# Minibinder design against the co-chaperone DjlA N-terminal domain-containing protein

The target is the co-chaperone DjlA N-terminal domain-containing protein from a Pseudomonadota bacterium.

Target sequence: MTTFKKTLSTEEKEIYLKALIYILSKEERKCADNDEYLRQQAEQAGFDPAAVKKIKPAKKADDLIKELKQVSSMRLKRYIIREMIMLAMANHELSDEEMAAIYTIGMNIGIKEDKINDFFLWAAEGLEWQLAGVKLVEEDL

Starting binder sequence: MRRRRRRRIWREFRREARAAHADVRAALAAAGGDPEAEPRIRRRFRRSFRRLFREAIRELERLD

Folding the sequences together gives this model.
Amino acid sequence: MTTFKKTLSTEEKEIYLKALIYILSKEERKCADNDEYLRQQAEQAGFDPAAVKKIKPAKKADDLIKELKQVSSMRLKRYIIREMIMLAMANHELSDEEMAAIYTIGMNIGIKEDKINDFFLWAAEGLEWQLAGVKLVEEDL
Amino acid sequence: MRRRRRRRIWREFRREARAAHADVRAALAAAGGDPEAEPRIRRRFRRSFRRLFREAIRELERLD
Repeated sequence: MTTFKKTLSTEEKEIYLKALIYILSKEERKCADNDEYLRQQAEQAGFDPAAVKKIKPAKKADDLIKELKQVSSMRLKRYIIREMIMLAMANHELSDEEMAAIYTIGMNIGIKEDKINDFFLWAAEGLEWQLAGVKLVEEDL
Repeated sequence: MRRRRRRRIWREFRREARAAHADVRAALAAAGGDPEAEPRIRRRFRRSFRRLFREAIRELERLD
């Protein structure tokens, strides 16, 4: 997982982080720890965490779509959409705006809707696994 | 007890979410590319998945 992110160019890492910033902007309930989360994702990707605040946020889906279309790698496009989905589900809310953004962006950059549906199903299994891990740590304390 | 109930909630969510996905795939195949039907069918999965997910989360929260 982290190995793939580290193989990306600086521009590709920036686009990845820009997509995460965009989906976070669509949360119904804003999470106070979003800045720390973004810094952690930058660090894992080998992107300078101090430079994350310099990333210009996309104001609307069309802006992000234009940048993502410049990415030649379908692997990276799919990876970015998968990570946006995981992030949208992590706050346990999965807002209507997050859902709409993910499908709009993913389909406009060439990802079939069926693949996006598969990512949602996969992400739900991942969240179950993560929550079970938390409970194993916390039980009987 | 709670661990068994949490596993059951997730199992039922997965079953229902996968059934919703399969139903939409079948409906799209039956629609044969009809431009009026496909958007309605595609929105069914999106709405169903979100509803099922939020219900599962609410059930898990009631256990805590």

All structures and changes in binding described here are computed predictions, not measurements.

1. Arg14Lys/Arg43Gln is predicted to bind much more tightly than the starting design and becomes the parent, the design on which further edits are made. On the binder's first helix, Arg14 forms a salt bridge with target Glu128, while Lys14 keeps that bridge and also pairs with and lies against target Glu125. Position 43, on the second helix, has no lasting target contact before or after. Engaging both glutamates is a plausible source of the gain, although neither edit is tested alone.

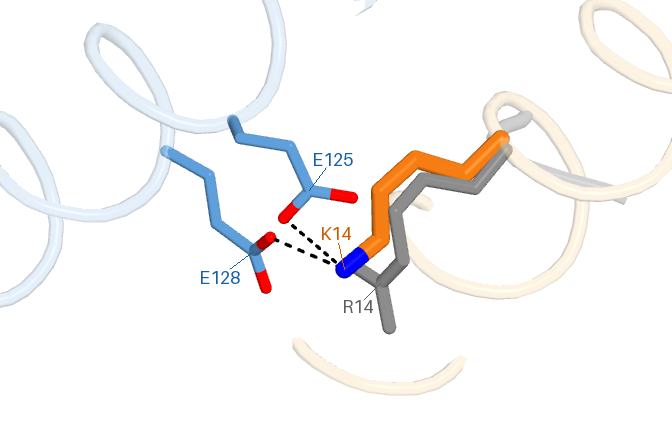
Arg14Lys beside target Glu125 and Glu128, with the old side chain in gray, the new one in orange and target residues in blue. Dashes in these pictures mark polar contacts in a single prediction; only those that persist from model to model count as bonds in the text.

2. Phe45Arg/Phe49Ile is predicted to be very harmful, and the parent stays. Both rings project from the binder's second helix: Phe45 rests on target Asn117 and Leu121, and Phe49 on target Met89, Leu94, Phe120 and Leu121. The variant cannot be placed reliably on the target, so its contacts are unknown. Bringing a charge and a smaller, branched side chain to this mostly hydrophobic surface probably spoils the packing.

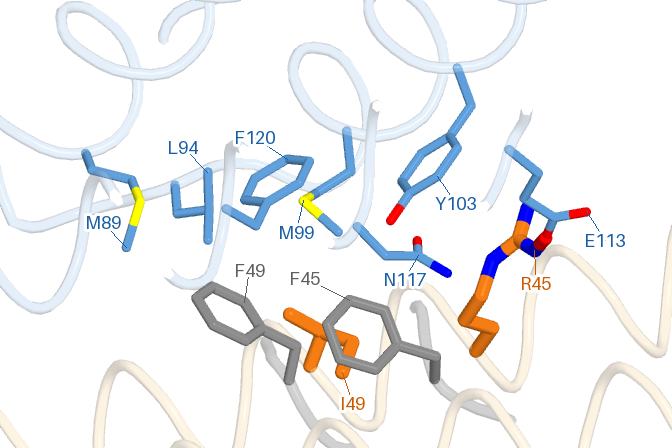
Phe45Arg/Phe49Ile with target Met89, Leu94, Met99, Tyr103, Glu113, Asn117 and Phe120.

3. With Lys14Glu/Phe49Pro, the design is predicted to bind far more weakly, and both edits are dropped. No dependable bound structure emerges, but the parent's contacts suggest two causes. Glutamate puts a negative charge where binder Lys14 pairs with target Glu125 and Glu128. Proline takes the ring away from the hydrophobic patch around target Leu94 and Phe120, and may also distort the second helix.

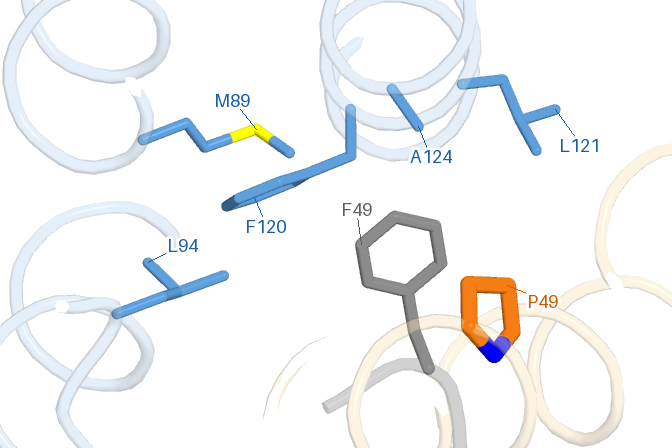
Phe49Pro with target Met89, Leu94, Phe120, Leu121 and Ala124.

4. Trp10Leu/Phe45Met is predicted to be strongly harmful and is not kept. In the parent, Trp10 on the first helix lies against target Leu127 and Glu128, while Phe45 meets target Asn117 and Leu121. How the variant would sit on the target is uncertain. Losing an aromatic side chain from each helix may remove more packing than this parent can spare, but the round cannot separate the two effects.

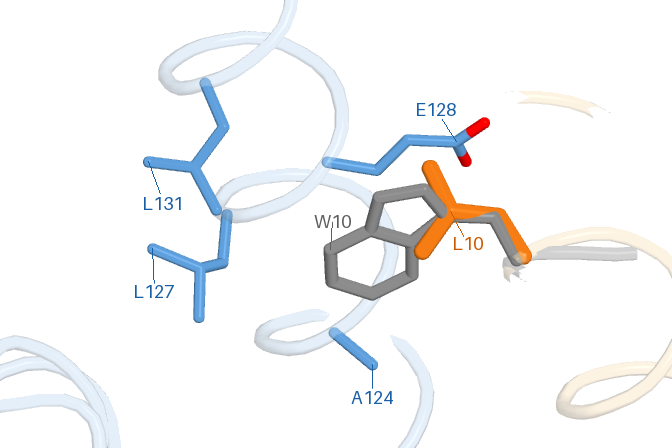
Trp10Leu, with the variant laid onto the parent's pose, near target Ala124, Leu127, Glu128 and Leu131.

5. Arg25Glu is predicted to bind more weakly, so the arginine stays. From the binder's first helix, Arg25 forms salt bridges with target Asp114 and Asp118. Glutamate gives these up and places its own negative charge near Asp114, which makes repulsion a likely part of the cost. Farther away, binder Arg54 loses its salt bridge with target Glu28.

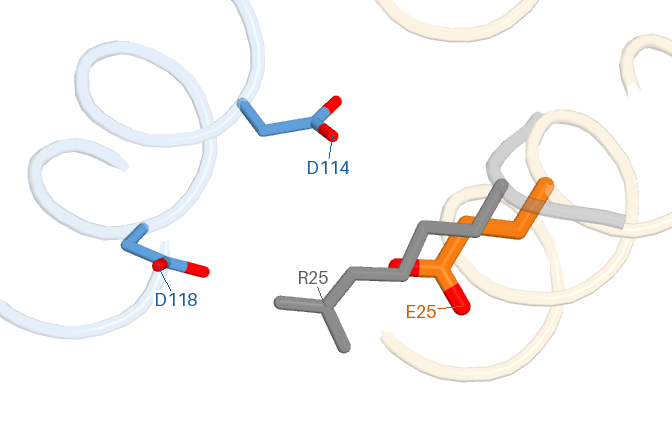
Arg25Glu with target Asp114 and Asp118.

6. The pair Arg18Tyr/Phe53Ile is predicted to be very harmful and is discarded. Binder Arg18, on the first helix, touches target Leu121 and pairs with Glu125. Binder Phe53, on the second, sits among target Met89, His92, Leu94 and Leu127. The variant has no trustworthy placement to inspect, so the cause could be the lost charge, the lost ring in that largely nonpolar pocket, or both.

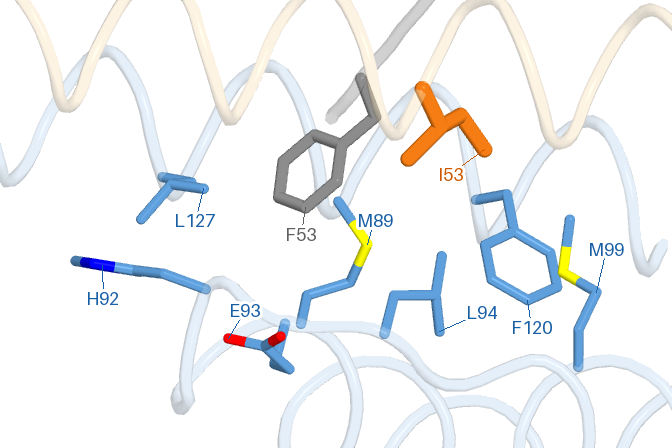
Phe53Ile with target Met89, His92, Glu93, Leu94, Met99, Phe120 and Leu127.

7. Arg25Met/Phe53Tyr is predicted to bind much more weakly, leaving the parent unchanged. Binder Met25 only grazes target Asp114 and cannot replace the salt bridges to Asp114 and Asp118. Binder Tyr53 stays in its pocket and hydrogen bonds to the backbone of target Met89 and His92, gaining contact with Glu93 but losing Leu127. Binder Trp10 also picks up target Leu131. The new contacts apparently fail to repay the lost charge pairing or the cost of burying a hydroxyl group.

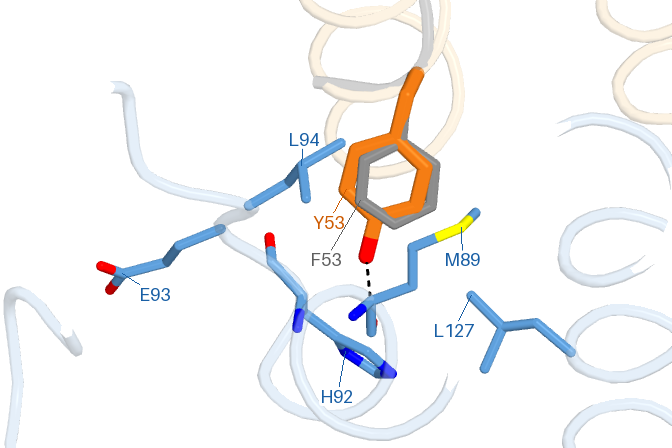
Phe53Tyr with target Met89, His92, Glu93, Leu94 and Leu127.

8. His21Asn is predicted to be harmless, but it brings no clear gain and is not adopted. On the binder's first helix, His21 hydrogen bonds to target Asp114 and leans on Asn117 and Leu121. Asparagine hydrogen bonds to target Asn117 instead and still touches Leu121. The exchange looks roughly even, suggesting that the bond to Asp114 is dispensable.

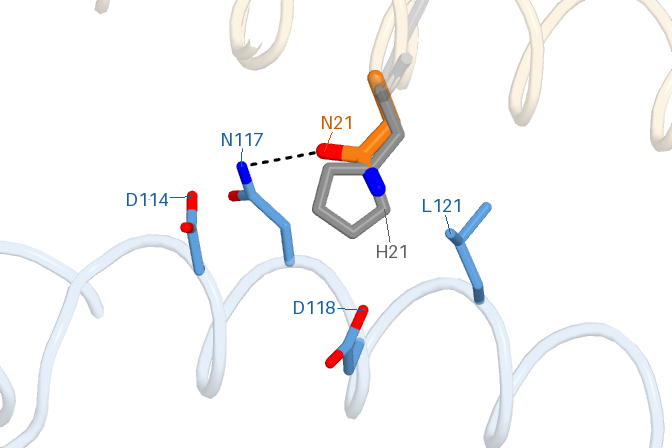
His21Asn with target Asp114, Asn117, Asp118 and Leu121.

9. On its own, Phe45Ile is predicted to be severely harmful, and the parent is retained. Where the parent's ring rests on target Asn117 and Leu121, the variant offers no reliable bound arrangement to compare. This round shows that a change at position 45 alone can upset the modelled interface. Hydrophobicity seems insufficient here, perhaps because isoleucine branches close to the backbone and has a shorter reach.

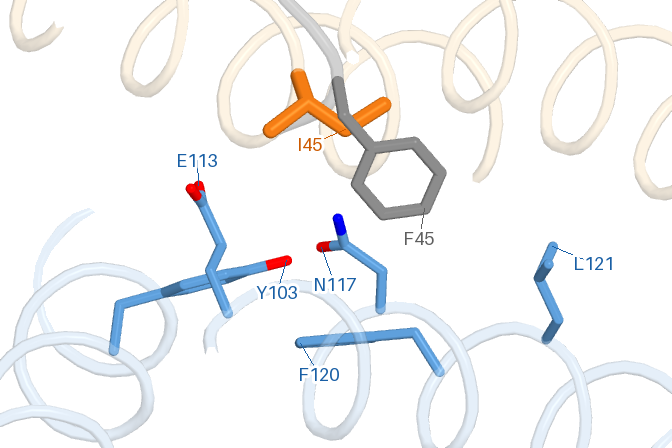
Phe45Ile with target Tyr103, Glu113, Asn117, Phe120 and Leu121.

10. His21Phe is predicted to be helpful and gives the new parent. Phenylalanine gives up the hydrogen bond to target Asp114 but keeps the contacts with Asn117 and Leu121, and the binder shifts on the target. Binder Arg2 now pairs with target Glu139, and binder Arg6 leaves target Lys135 to pair with Glu128 and touch Ala132. Binder Trp10 and Lys14 lose their packing against target Leu127 and Glu125, respectively. A nonpolar ring may suit target Leu121 better, though the gain could also come from the wider rearrangement.

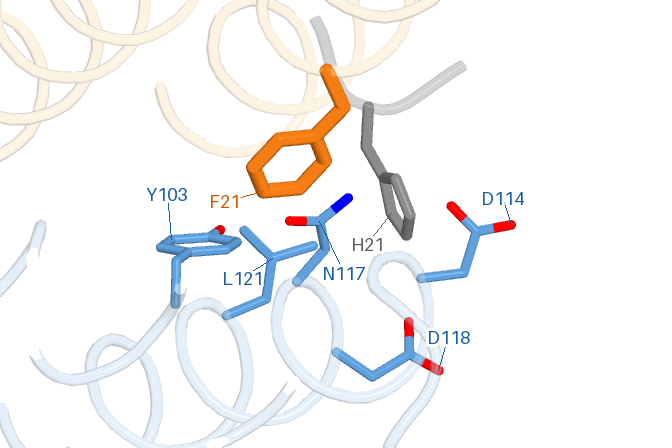
His21Phe with target Tyr103, Asp114, Asn117, Asp118 and Leu121.

11. Glu61Leu leaves predicted binding about the same and is not carried forward. Near the end of the binder's second helix, Glu61 hydrogen bonds to target His92 and lies against Leu131, whereas leucine only brushes those residues and target Lys135. Binder Asp64 gains contact with that lysine, while target Glu128 loses its salt bridge with binder Arg6 and its packing with binder Leu60. The glutamate's contacts appear to matter little overall.

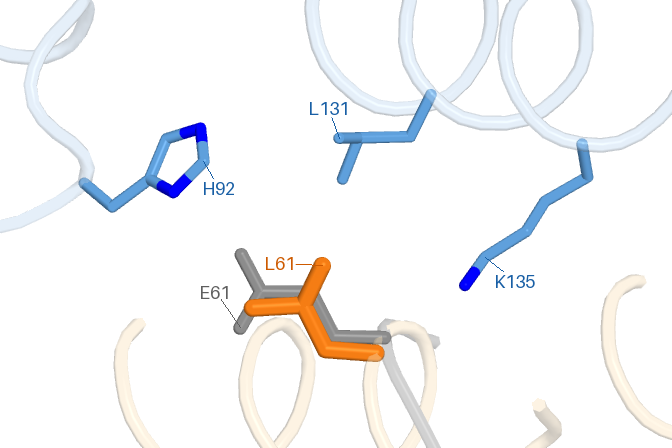
Glu61Leu with target His92, Leu131 and Lys135.

12. Arg46Met is predicted to bind far more weakly and is rejected. In this parent, Arg46 on the second helix forms a salt bridge with target Asp96 and lies across Met99 and Ala100. Methionine keeps that packing and adds target Tyr103, so the missing charge is the likely problem. The first helix changes too: binder Arg2 and Arg6 lose the contacts gained in round 10, while binder Arg6, Trp10 and Lys14 return to target Lys135, Leu127 and Glu128, respectively.

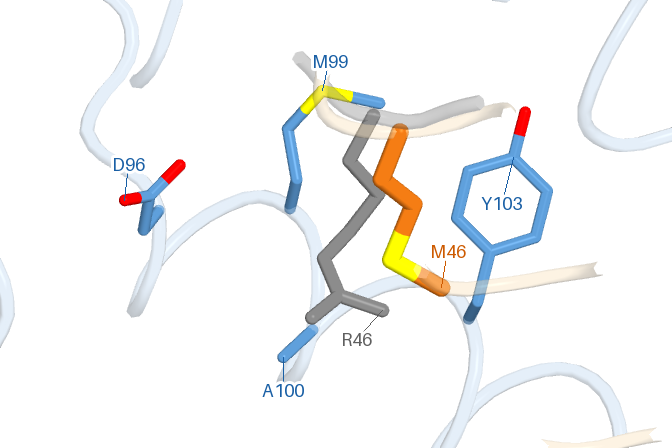
Arg46Met with target Asp96, Met99, Ala100 and Tyr103.

13. With Trp10Leu/Asp64Pro, the design is predicted to bind more tightly and becomes the parent. Binder Trp10 touches target Ala124 and Glu125, and leucine keeps only the latter. Position 64, in the binder's terminal loop, has no persistent target contact in either form. Binder Lys14 regains a salt bridge with target Glu125, possibly because its smaller neighbour leaves room. Neither edit can be credited alone, and since Trp10Leu is also part of the harmful pair in round 4, any benefit may depend on context.

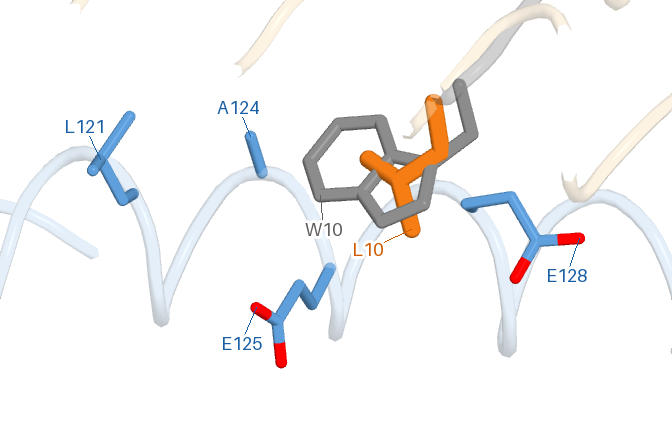
Trp10Leu with target Leu121, Ala124, Glu125 and Glu128.

14. Ile57Val is predicted to be harmless, with no clear advantage, so the parent keeps isoleucine. Both side chains reach from the binder's second helix to rest against target His92. Valine is one carbon smaller but similarly branched and nonpolar, which seems enough for this contact.

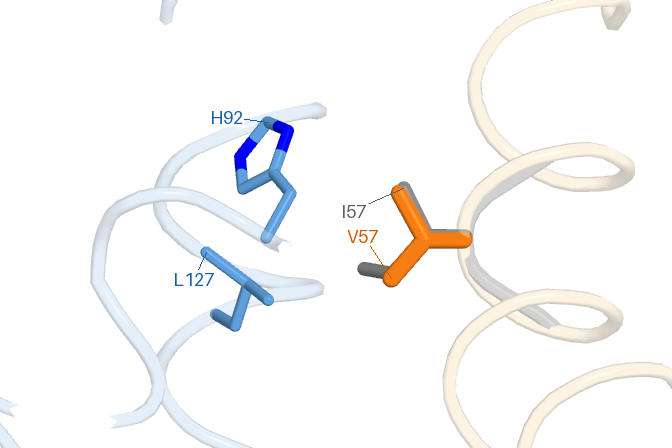
Ile57Val with target His92 and Leu127.

15. Phe21Leu/Ile57Asn is predicted to be very harmful and is set aside. Binder Leu21 still meets target Asn117 and Leu121, and binder Asn57 still touches target His92, adding hydrogen bonds to its side chain and backbone. The binder moves, however, and its Arg2 and Arg6 lose their salt bridges. Binder Arg6 trades target Ala132 for Leu131, binder Arg3 meets target Glu138, and binder Arg7 comes near the like-charged target Lys135. Poorer charge matching may explain the loss, but either edit could be behind it.

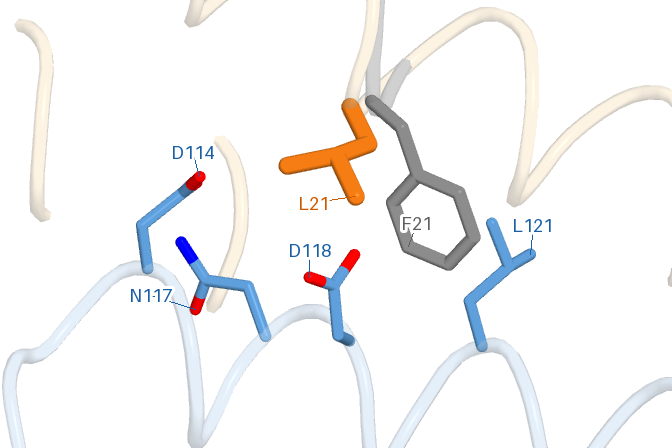
Phe21Leu, with the old binder laid onto the new pose, near target Asp114, Asn117, Asp118 and Leu121.

16. Phe45Met is predicted to bind about as tightly as the parent, which stays. By now binder Phe45 faces target Met99 and Tyr103 rather than Asn117 and Leu121. Methionine keeps the Tyr103 contact, and binder Phe49 gains one with target Met89. This variant contains both edits of round 4 without their large predicted penalty, which suggests that the background with Phe21 and Pro64, in its shifted pose, is more forgiving.

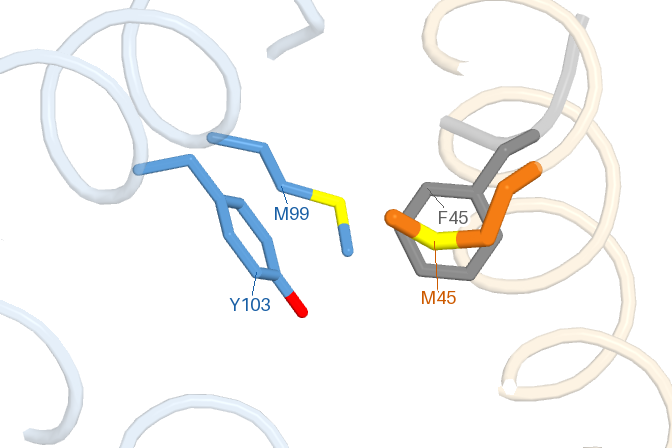
Phe45Met with target Met99 and Tyr103.

The best design overall comes from round 13 and carries Trp10Leu/Arg14Lys/His21Phe/Arg43Gln/Asp64Pro. It is predicted to bind much more tightly than the starting design, and its interface is modelled with confidence.

Final binder sequence: MRRRRRRRILREFKREARAAFADVRAALAAAGGDPEAEPRIRQRFRRSFRRLFREAIRELERLP

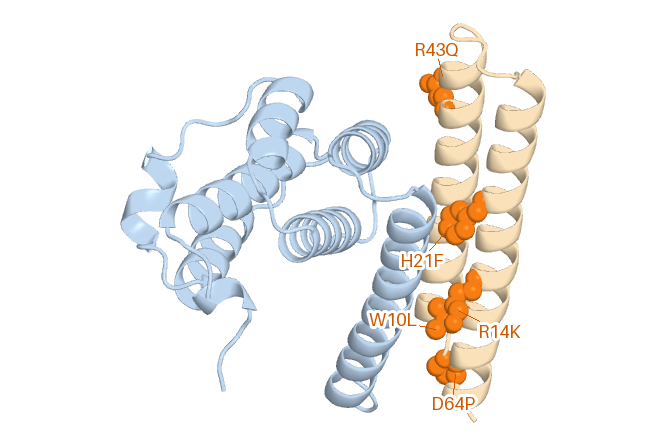
The whole final complex, with the target in pale blue, the binder in pale orange and side chains that differ from the start as orange spheres.

Against this target, the predictions favor an aromatic core bordered by positive charge. Binder Phe49 and Phe53 cover the hydrophobic surface formed by target Met89, Leu94, Met99, Phe120 and Leu127. Every variant that replaces either ring fares much worse, although each also carries a second edit. At binder position 21, against target Asn117 and Leu121, phenylalanine is preferred to histidine or asparagine. Position 45 is safest as phenylalanine, with methionine tolerated in the final background, and position 57 accepts isoleucine or valine against target His92.

Around that core, the predictions favor basic side chains facing the target's acids. Single edits support binder Arg46 opposite target Asp96 and binder Arg25 opposite target Asp114. Support is less direct for binder Lys14, Arg2 and Arg6, which pair with target Glu125, Glu139 and Glu128, respectively. Binder Arg42 and Arg50 pair with target Glu113 and Glu28 but remain untested. Binder positions 43, 61 and 64 appear more open to change, and leucine serves at position 10 in the final design.

The predictions argue against acidic residues facing the target's acidic patches, against neutralizing binder Arg46, and against isoleucine, proline or a charge in place of the second helix's rings. They also give little reason to trade nonpolar side chains for extra hydrogen bonds around target His92, since the variants carrying Phe53Tyr and Ile57Asn gain such bonds yet are expected to bind far more weakly.